# Nanobody changes against a Methylococcales ACT domain-containing protein

Target, the ACT domain-containing protein from Methylococcales: MRLPIIITASSNDHLLNNIMQFFLTQKVHISNVTLHTASDATATLLLSVHITDIQQLESLLEKALHLTGIINATRKK

Starting nanobody, numbered sequentially like the target: QVQLVESGGGLVQPGGSLRLSCAASGSTSPDNGRGWYRQAPGKQRELVAHIYIGDITLYADSVKGRFTISRDNAKNTVYLQMNSLKPEDTAVYYCNEEEFRGSGGVVSYDLEYASWGQGTQVTVSS

Backbone model:
């Protein structure tokens, strides 16, 4: 199934690379990626992930929170 | 609108090197995502390496440290330098291009809408 997620983080030059590389290492296909950077040095990453079940998504989001600079990672309704 | 032509494939012994090239013609942009996937017989196509705006690069874990992606925007050409080749690197290598859809400081790509080359065979065998 294809589900949208939202990641909020501290902005840095490596954020997009680190997030895309994370999903590649987890062998999770992503279909769309959009990065917004705010003036307060926070960033919002919107992306769609292809997963097989919701428990896979929950594990993936928990792992993503351990990446440097990540503030939150949740499913977008 | 874009046409992609791969070259540089061939037969090489384990431990050897090859350099793949992918030349783009037609509608293209230096902001577009470009890179390589590979497909071995009986397997699904997998990402090998990709380059995005600002020279952001991605590598599959299996090739990291051995392969290097680079580009020459003046020639609309992307390269894959493949070193320390192993038999498991044997595959047809395809280049692709993904349109940049960002504006006003927003970075965006549609990763499922891509143009593809015809592929080049890489064979690593003793």
């Amino acid at each position: 199934m294809r589900l949208p997620i939202i990641i909020t983080a501290s902005s840095n030059d490596h954020l997009l690379n680190n997030i895309m590389q994370f999903f590649l290492t987890q062998k999770v296909h992503i279909s769309n990626v959009t990065l917004h950077t705010a003036s307060d040095a926070t960033a919002t990453l919107l992306l769609s992930v292809h997963i097989t079940d919701i428990q896979q998504l929950e594990s993936l989001l928990e792992k993503a929170l351990h990446l440097t600079g990540i503030i939150n990672a949740t499913r977008k309704k | 609108q874009v046409q992609l032509v791969e070259s540089g494939g061939g037969l090489v012994q384990p431990g050897g090197s090859l350099r793949l090239s992918c030349a783009a013609s037609g509608s293209t942009s230096p902001d577009n995502g470009r890179g390589w996937y590979r497909q071995a017989p009986g397997k699904q196509r997998e990402l090998v390496a990709h380059i995005y705006i600002g020279d952001i690069t991605l590598y599959a874990d299996s090739v990291k440290g051995r392969f290097t992606i680079s580009r020459d925007n003046a020639k609309n050409t992307v390269y894959l330098q493949m070193n320390s080749l192993k038999p498991e690197d044997t595959a047809v290598y395809y280049c692709n291009e993904e349109e940049f859809r960002g504006s006003g400081g927003v970075v965006s790509y549609d990763l499922e809408y891509a143009s593809w080359g015809q592929g080049t065979q890489v064979t690593v065998s003793s």

All structures and binding outcomes described here were computed, not measured.

1. With V107Y in CDR3, the binder's predicted hold on the target loosened sharply. Val107 had made a backbone hydrogen bond with target Leu35, but the variant could not be placed reliably. The ring was probably too bulky beside that strand, and the starting design remained the parent sequence, the best so far.

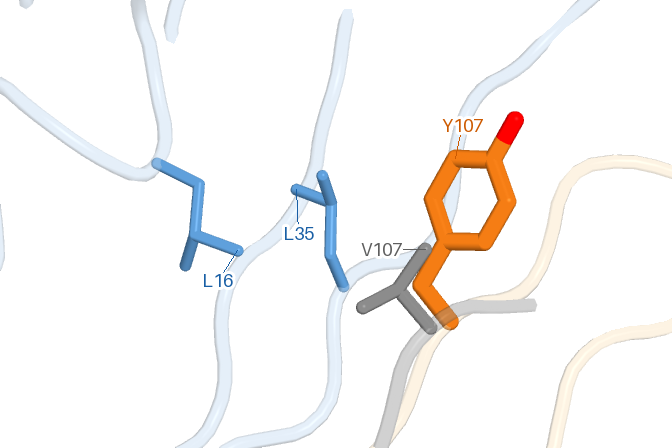
V107Y near target Leu16 and Leu35, with the old side chain gray, the new one orange and target residues blue. Throughout, dashed lines are the polar contacts of just the one model drawn; the discussion ignores those that don't recur across predictions.

2. I56R in CDR2 with V107I gave a predicted affinity gain, and both were carried forward. Ile107 kept the backbone bond and added hydrophobic contact with target Leu16 and Leu35. Arg56 only grazed target Asp13 and Asn17, where Ile56 had rested against Leu16 and Asn17. Binder Tyr52 gained contact with target Leu16 and a hydrogen bond to Asn17. The contacts pointed to Ile107, though this round did not isolate it.

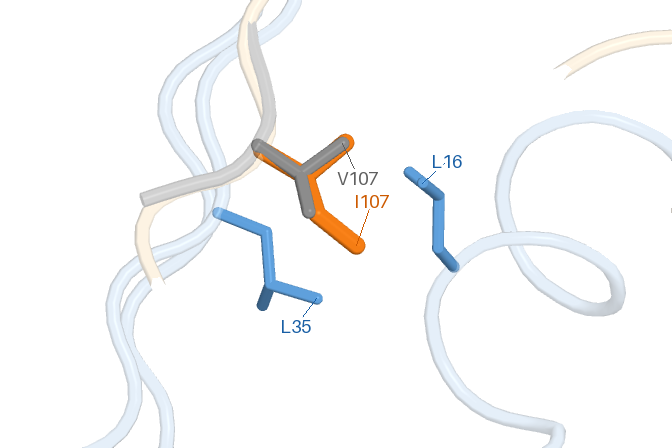
V107I beside target Leu16 and Leu35.

3. The variant with Y59F in CDR2 and S108T, Y109F and E112Y in CDR3 was predicted to lose much affinity and was discarded. No dependable complex emerged. Binder Tyr59, Ser108 and Tyr109 had hydrogen-bonded to target Gln21, Thr34 and Val33, respectively. Tyr112 could not reproduce Glu112's salt bridge to target Arg2, making it one suspect among several.

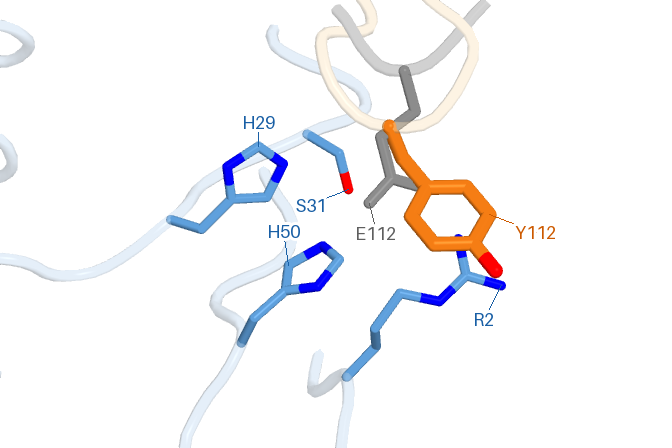
E112Y with target Arg2, His29, Ser31 and His50.

4. R56N and L58I in CDR2, with I107L and E112D, likely disfavored complex formation strongly, so the parent sequence stayed. Binder Leu58 had lain against target Met20 and Gln21. Three changes were conservative and the fourth replaced a marginal contact, so the old contacts did not explain why the model found no convincing arrangement.

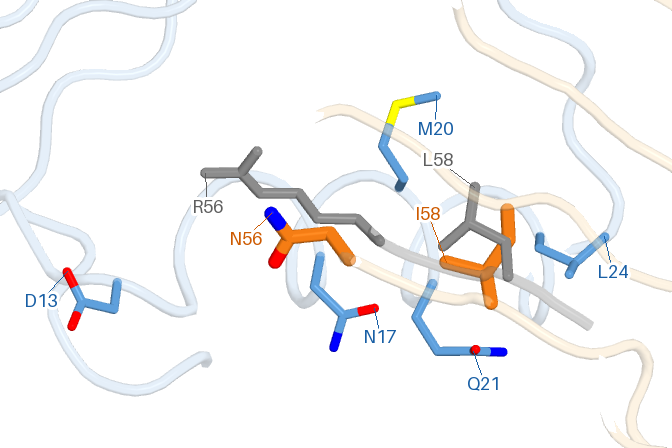
L58I and R56N near target Asp13, Asn17, Met20, Gln21 and Leu24.

5. With S108L alone, the modelled hold weakened greatly, and the change was dropped. Binder Ser108 had hydrogen-bonded to target Thr34 and the Val33 backbone. Leucine added bulk and removed the hydroxyl, either of which might explain why the binder no longer docked convincingly.

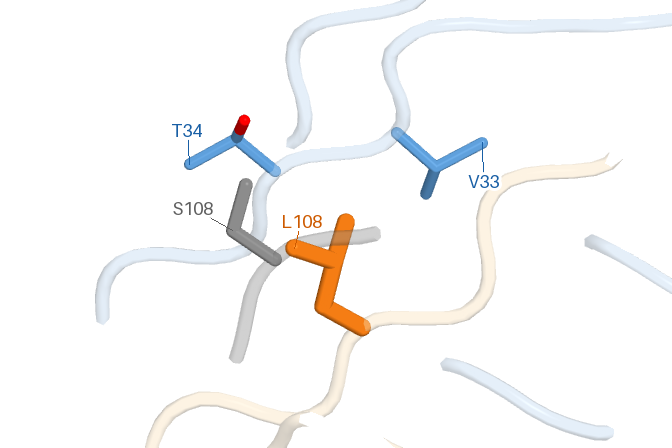
S108L beside target Val33 and Thr34.

6. Y52R in CDR2 brought a large predicted affinity loss and was rejected. Tyr52 had covered target Leu16 and Met20 and hydrogen-bonded to Asn17, whereas the variant's placement was uncertain. A flexible, charged side chain presumably suited this greasy helix face poorly.

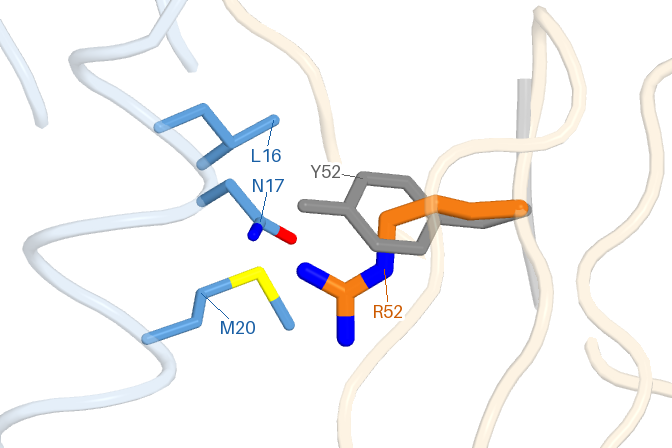
Y52R laid onto the earlier design's pose, with target Leu16, Asn17 and Met20.

7. The L111F variant, changed in CDR3, was predicted to gain substantial affinity and became the parent sequence. Leu111 had touched target Ile30 and Ser31 and made a backbone hydrogen bond with the latter. Phe111 kept all this and also reached Met20 and Val33, apparently filling the hydrophobic space between the target's helix and strand.

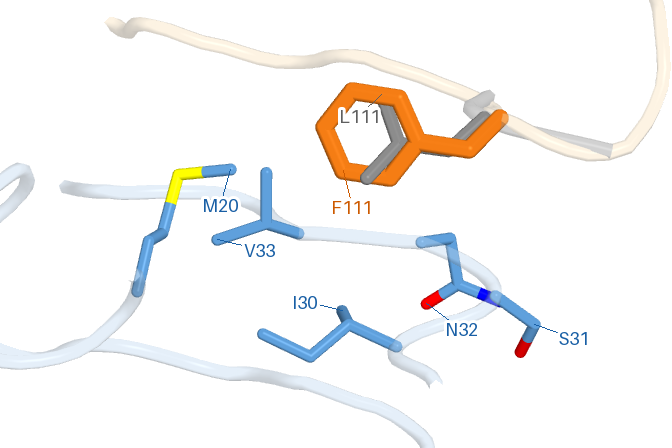
L111F among target Met20, Ile30, Ser31, Asn32 and Val33.

8. S108L with D110Q, both in CDR3, likely hindered complex formation severely, and neither was kept. No trustworthy complex was obtained. Binder Asp110 had only brushed target Ser31 and Asn32, and S108L had been as damaging alone, so little could be learned about Gln110.

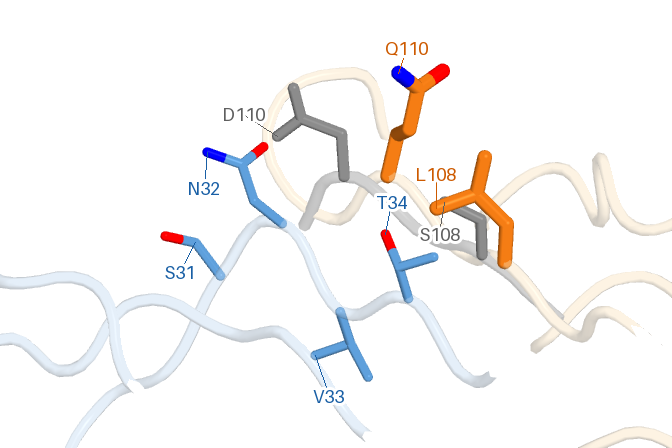
S108L and D110Q along target Ser31, Asn32, Val33 and Thr34.

9. With V106D, I107Q, S108N and Y109W, the predicted hold slackened drastically, leaving the parent sequence in place. This CDR3 stretch had run along target Val33 to His36, with binder Val106 against His36. Making two hydrophobic residues polar and enlarging two others may have disrupted the strand pairing, but the pose was too uncertain to tell.

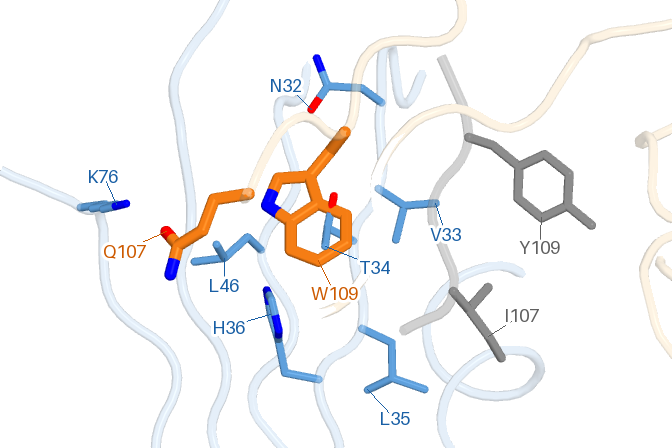
Y109W and I107Q laid onto the earlier design's pose, near target Asn32 to His36, Leu46 and Lys76.

10. L58I, together with E99P, E112D and Y113R in CDR3, produced a predicted affinity gain, and all four entered the parent sequence. Ile58 extended leucine's contacts with target Met20 and Gln21 to Asn17 and Leu24. Asp112 kept the salt bridge to target Arg2, while positions 99 and 113 made no lasting target contact before or after. Binder Arg56 now reached target Leu16 and the Asp13 backbone, and Phe111 reached Asn32, although Tyr52 lost its bond to Asn17 and Ile107 left Leu16. Broader helix coverage was a plausible, unisolated cause. L58I and E112D, both present in round 4, were evidently acceptable in this setting.

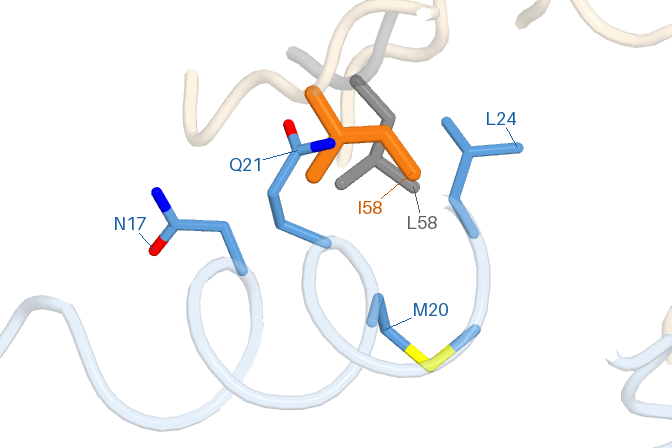
L58I against target Asn17, Met20, Gln21 and Leu24.

11. The S103R variant was predicted to keep about the affinity of the parent sequence and was not adopted. Neither residue at this CDR3 position engaged the target consistently, which probably explained the indifference.

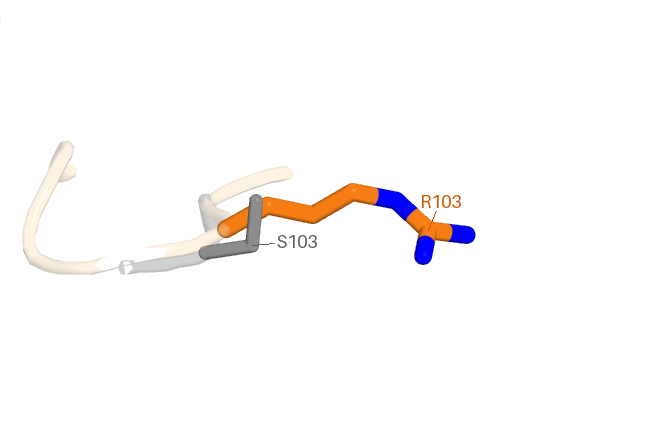
S103R, with no target residue close enough to be drawn.

12. Y59L, V106I, F111N and D112T likely disfavored complex formation heavily and were discarded. Binder Leu59 kept the backbone bond to target Gln21, and Ile106 still met His36. Asn111 hydrogen-bonded to the target Ile30 backbone but gave up Met20, Val33 and the backbone pairing with Ser31. Thr112 lost the Arg2 salt bridge, and binder Tyr109 lost its packing against Val33. The damage thus seemed to center on positions 111 and 112.

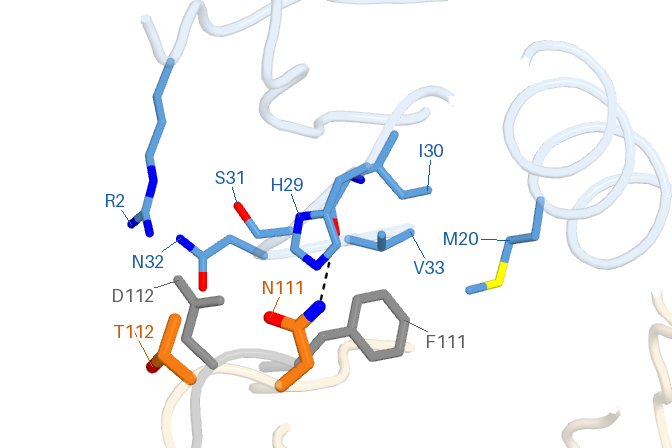
F111N and D112T near target Arg2, Met20 and His29 to Val33.

13. With R56M and T57F in CDR2, the predicted hold was essentially unchanged, and the parent sequence stood. Met56 touched target Leu16 and Asn17 as arginine had, without the bond to Asp13. Position 57 bonded to Asn17 through its backbone, which may be why it tolerated a ring. Binder Tyr52 and Ile58 shed some helix contacts, while Asp112 gained a hydrogen bond to target Ser31.

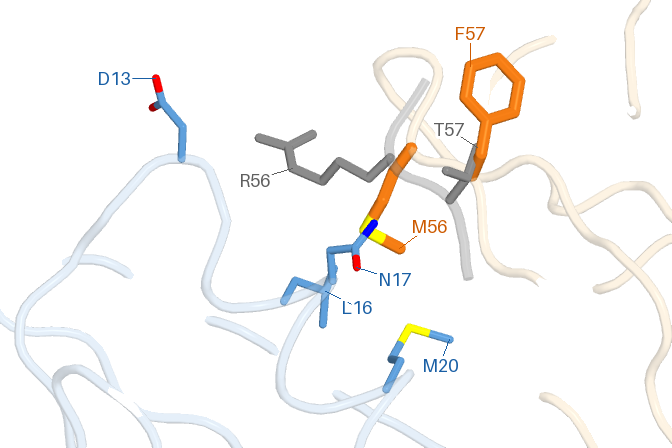
R56M and T57F near target Asp13, Leu16, Asn17 and Met20.

14. Y52M, V106F, Y109F and F111Y led to a steep predicted affinity loss, with no credible complex, and were rejected. The original residues had contacted target Leu16 and Met20, His36, Val33, and the Met20–Ile30 site, respectively. Burying a hydroxyl at 111 might have been costly, but no single change could be blamed.

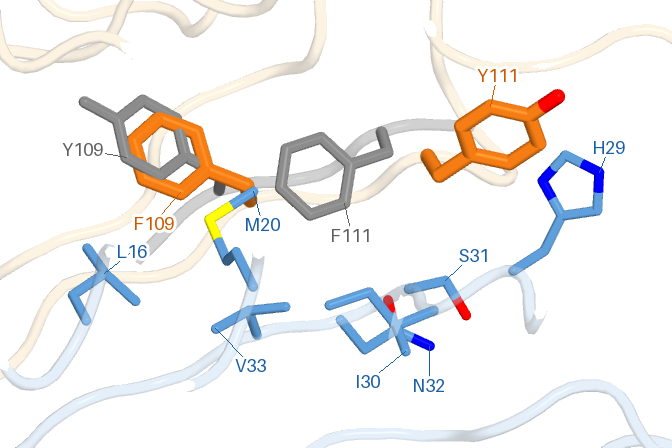
F111Y and Y109F near target Leu16, Met20 and His29 to Val33.

15. The I107V variant, a reversion, was predicted to lose affinity, so isoleucine stayed. Valine kept the backbone bond with target Leu35 but lost the side-chain contact, and binder Tyr52 and Arg56 slipped off Leu16. This isolated the value of isoleucine's extra carbon, which presumably improved the hydrophobic fit.

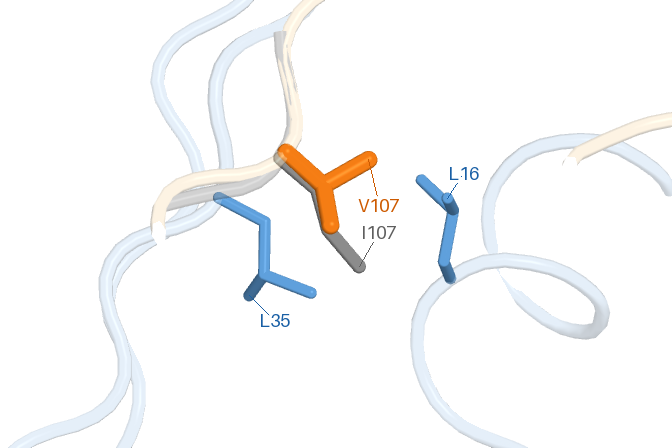
I107V beside target Leu16 and Leu35.

16. Y52F with S103R likely left complex formation about unaffected, and the pair was not retained. Phe52 covered target Leu16 and Met20 as tyrosine had, Arg103 stayed clear of the interface, and binder Arg56 lost contact with Leu16. Since S103R was neutral alone, the ring at 52 appeared to matter more than its hydroxyl.

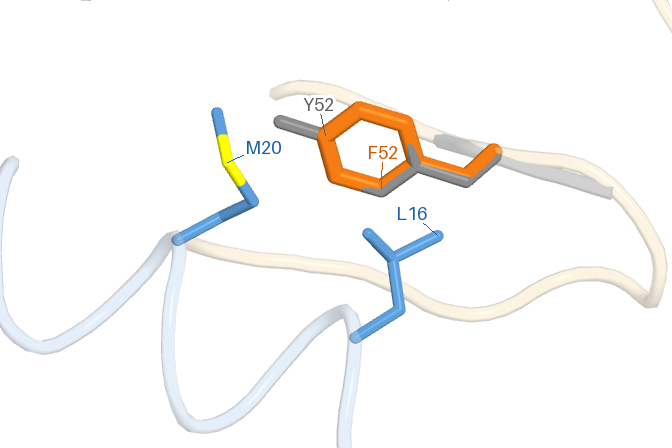
Y52F against target Leu16 and Met20.

17. With T57R, I107L, S108T and Y109L, the modelled hold loosened, and the parent sequence was kept. Binder positions 57, 107 and 109 preserved their backbone bonds, and Leu107 still touched target Leu35. Thr108 bonded to Thr34 but no longer to Val33, and Leu109 leaned on Met20 instead of Val33. Binder Tyr52 gained hydrogen bonds to target Asn17, while Arg56, Ile58 and Phe111 lost some contacts. A poorer fit along the strand was one possible cause.

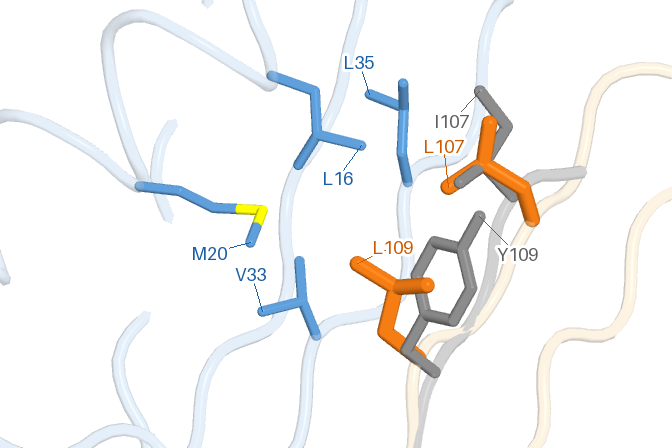
Y109L and I107L near target Leu16, Met20, Val33 and Leu35.

18. Y52G with D112N resulted in a large predicted affinity loss, and neither was carried forward. The model could not settle on a complex. Glycine removed the ring covering target Leu16 and Met20, and asparagine removed the charge paired with target Arg2. Either could have been responsible.

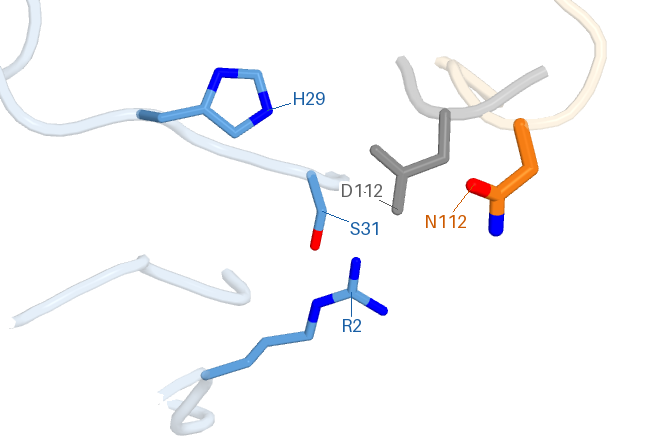
D112N laid onto the earlier design's pose, with target Arg2, His29 and Ser31.

The best design came from round 10 and carried I56R, L58I, E99P, V107I, L111F, E112D and Y113R. Its interface was modelled with confidence, and its predicted binding was far better than the starting nanobody's.

Final sequence: QVQLVESGGGLVQPGGSLRLSCAASGSTSPDNGRGWYRQAPGKQRELVAHIYIGDRTIYADSVKGRFTISRDNAKNTVYLQMNSLKPEDTAVYYCNEEPFRGSGGVISYDFDRASWGQGTQVTVSS

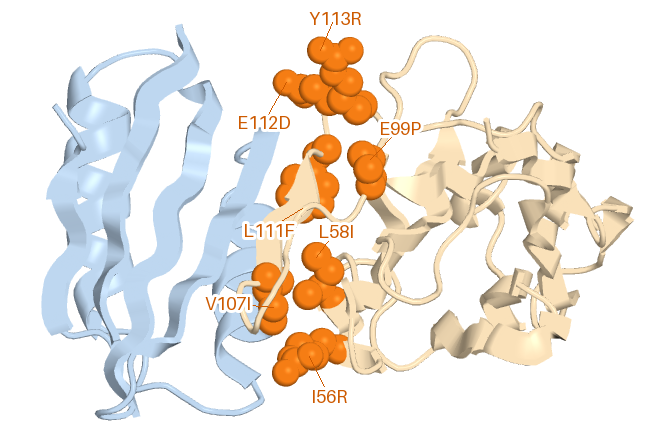
The final complex, with the target pale blue, the binder pale orange and side chains that differ from the start as orange spheres.

For this target, the predictions favor a CDR3 that pairs with the strand, binder residues 107, 109 and 111 making backbone bonds to target Leu35, Val33 and Ser31. The best-supported side chains are Phe111, between target Met20, Ile30 and Val33, and Ile107 against Leu35, alongside a small, hydrogen-bonding Ser108. An acid at 112 facing target Arg2 and tyrosine at 109 also appear preferred, though neither was tested alone. On the target helix, the predictions favor an aromatic ring at binder position 52 over Leu16 and Met20, and an aliphatic residue at 58. Binder positions 57 and 59 contribute backbone bonds, and 56, 57 and 103 tolerated some variation. They argue against tyrosine or valine at 107, leucine at 108 and arginine at 52, and less certainly against a polar residue at 111 or losing the charge at 112.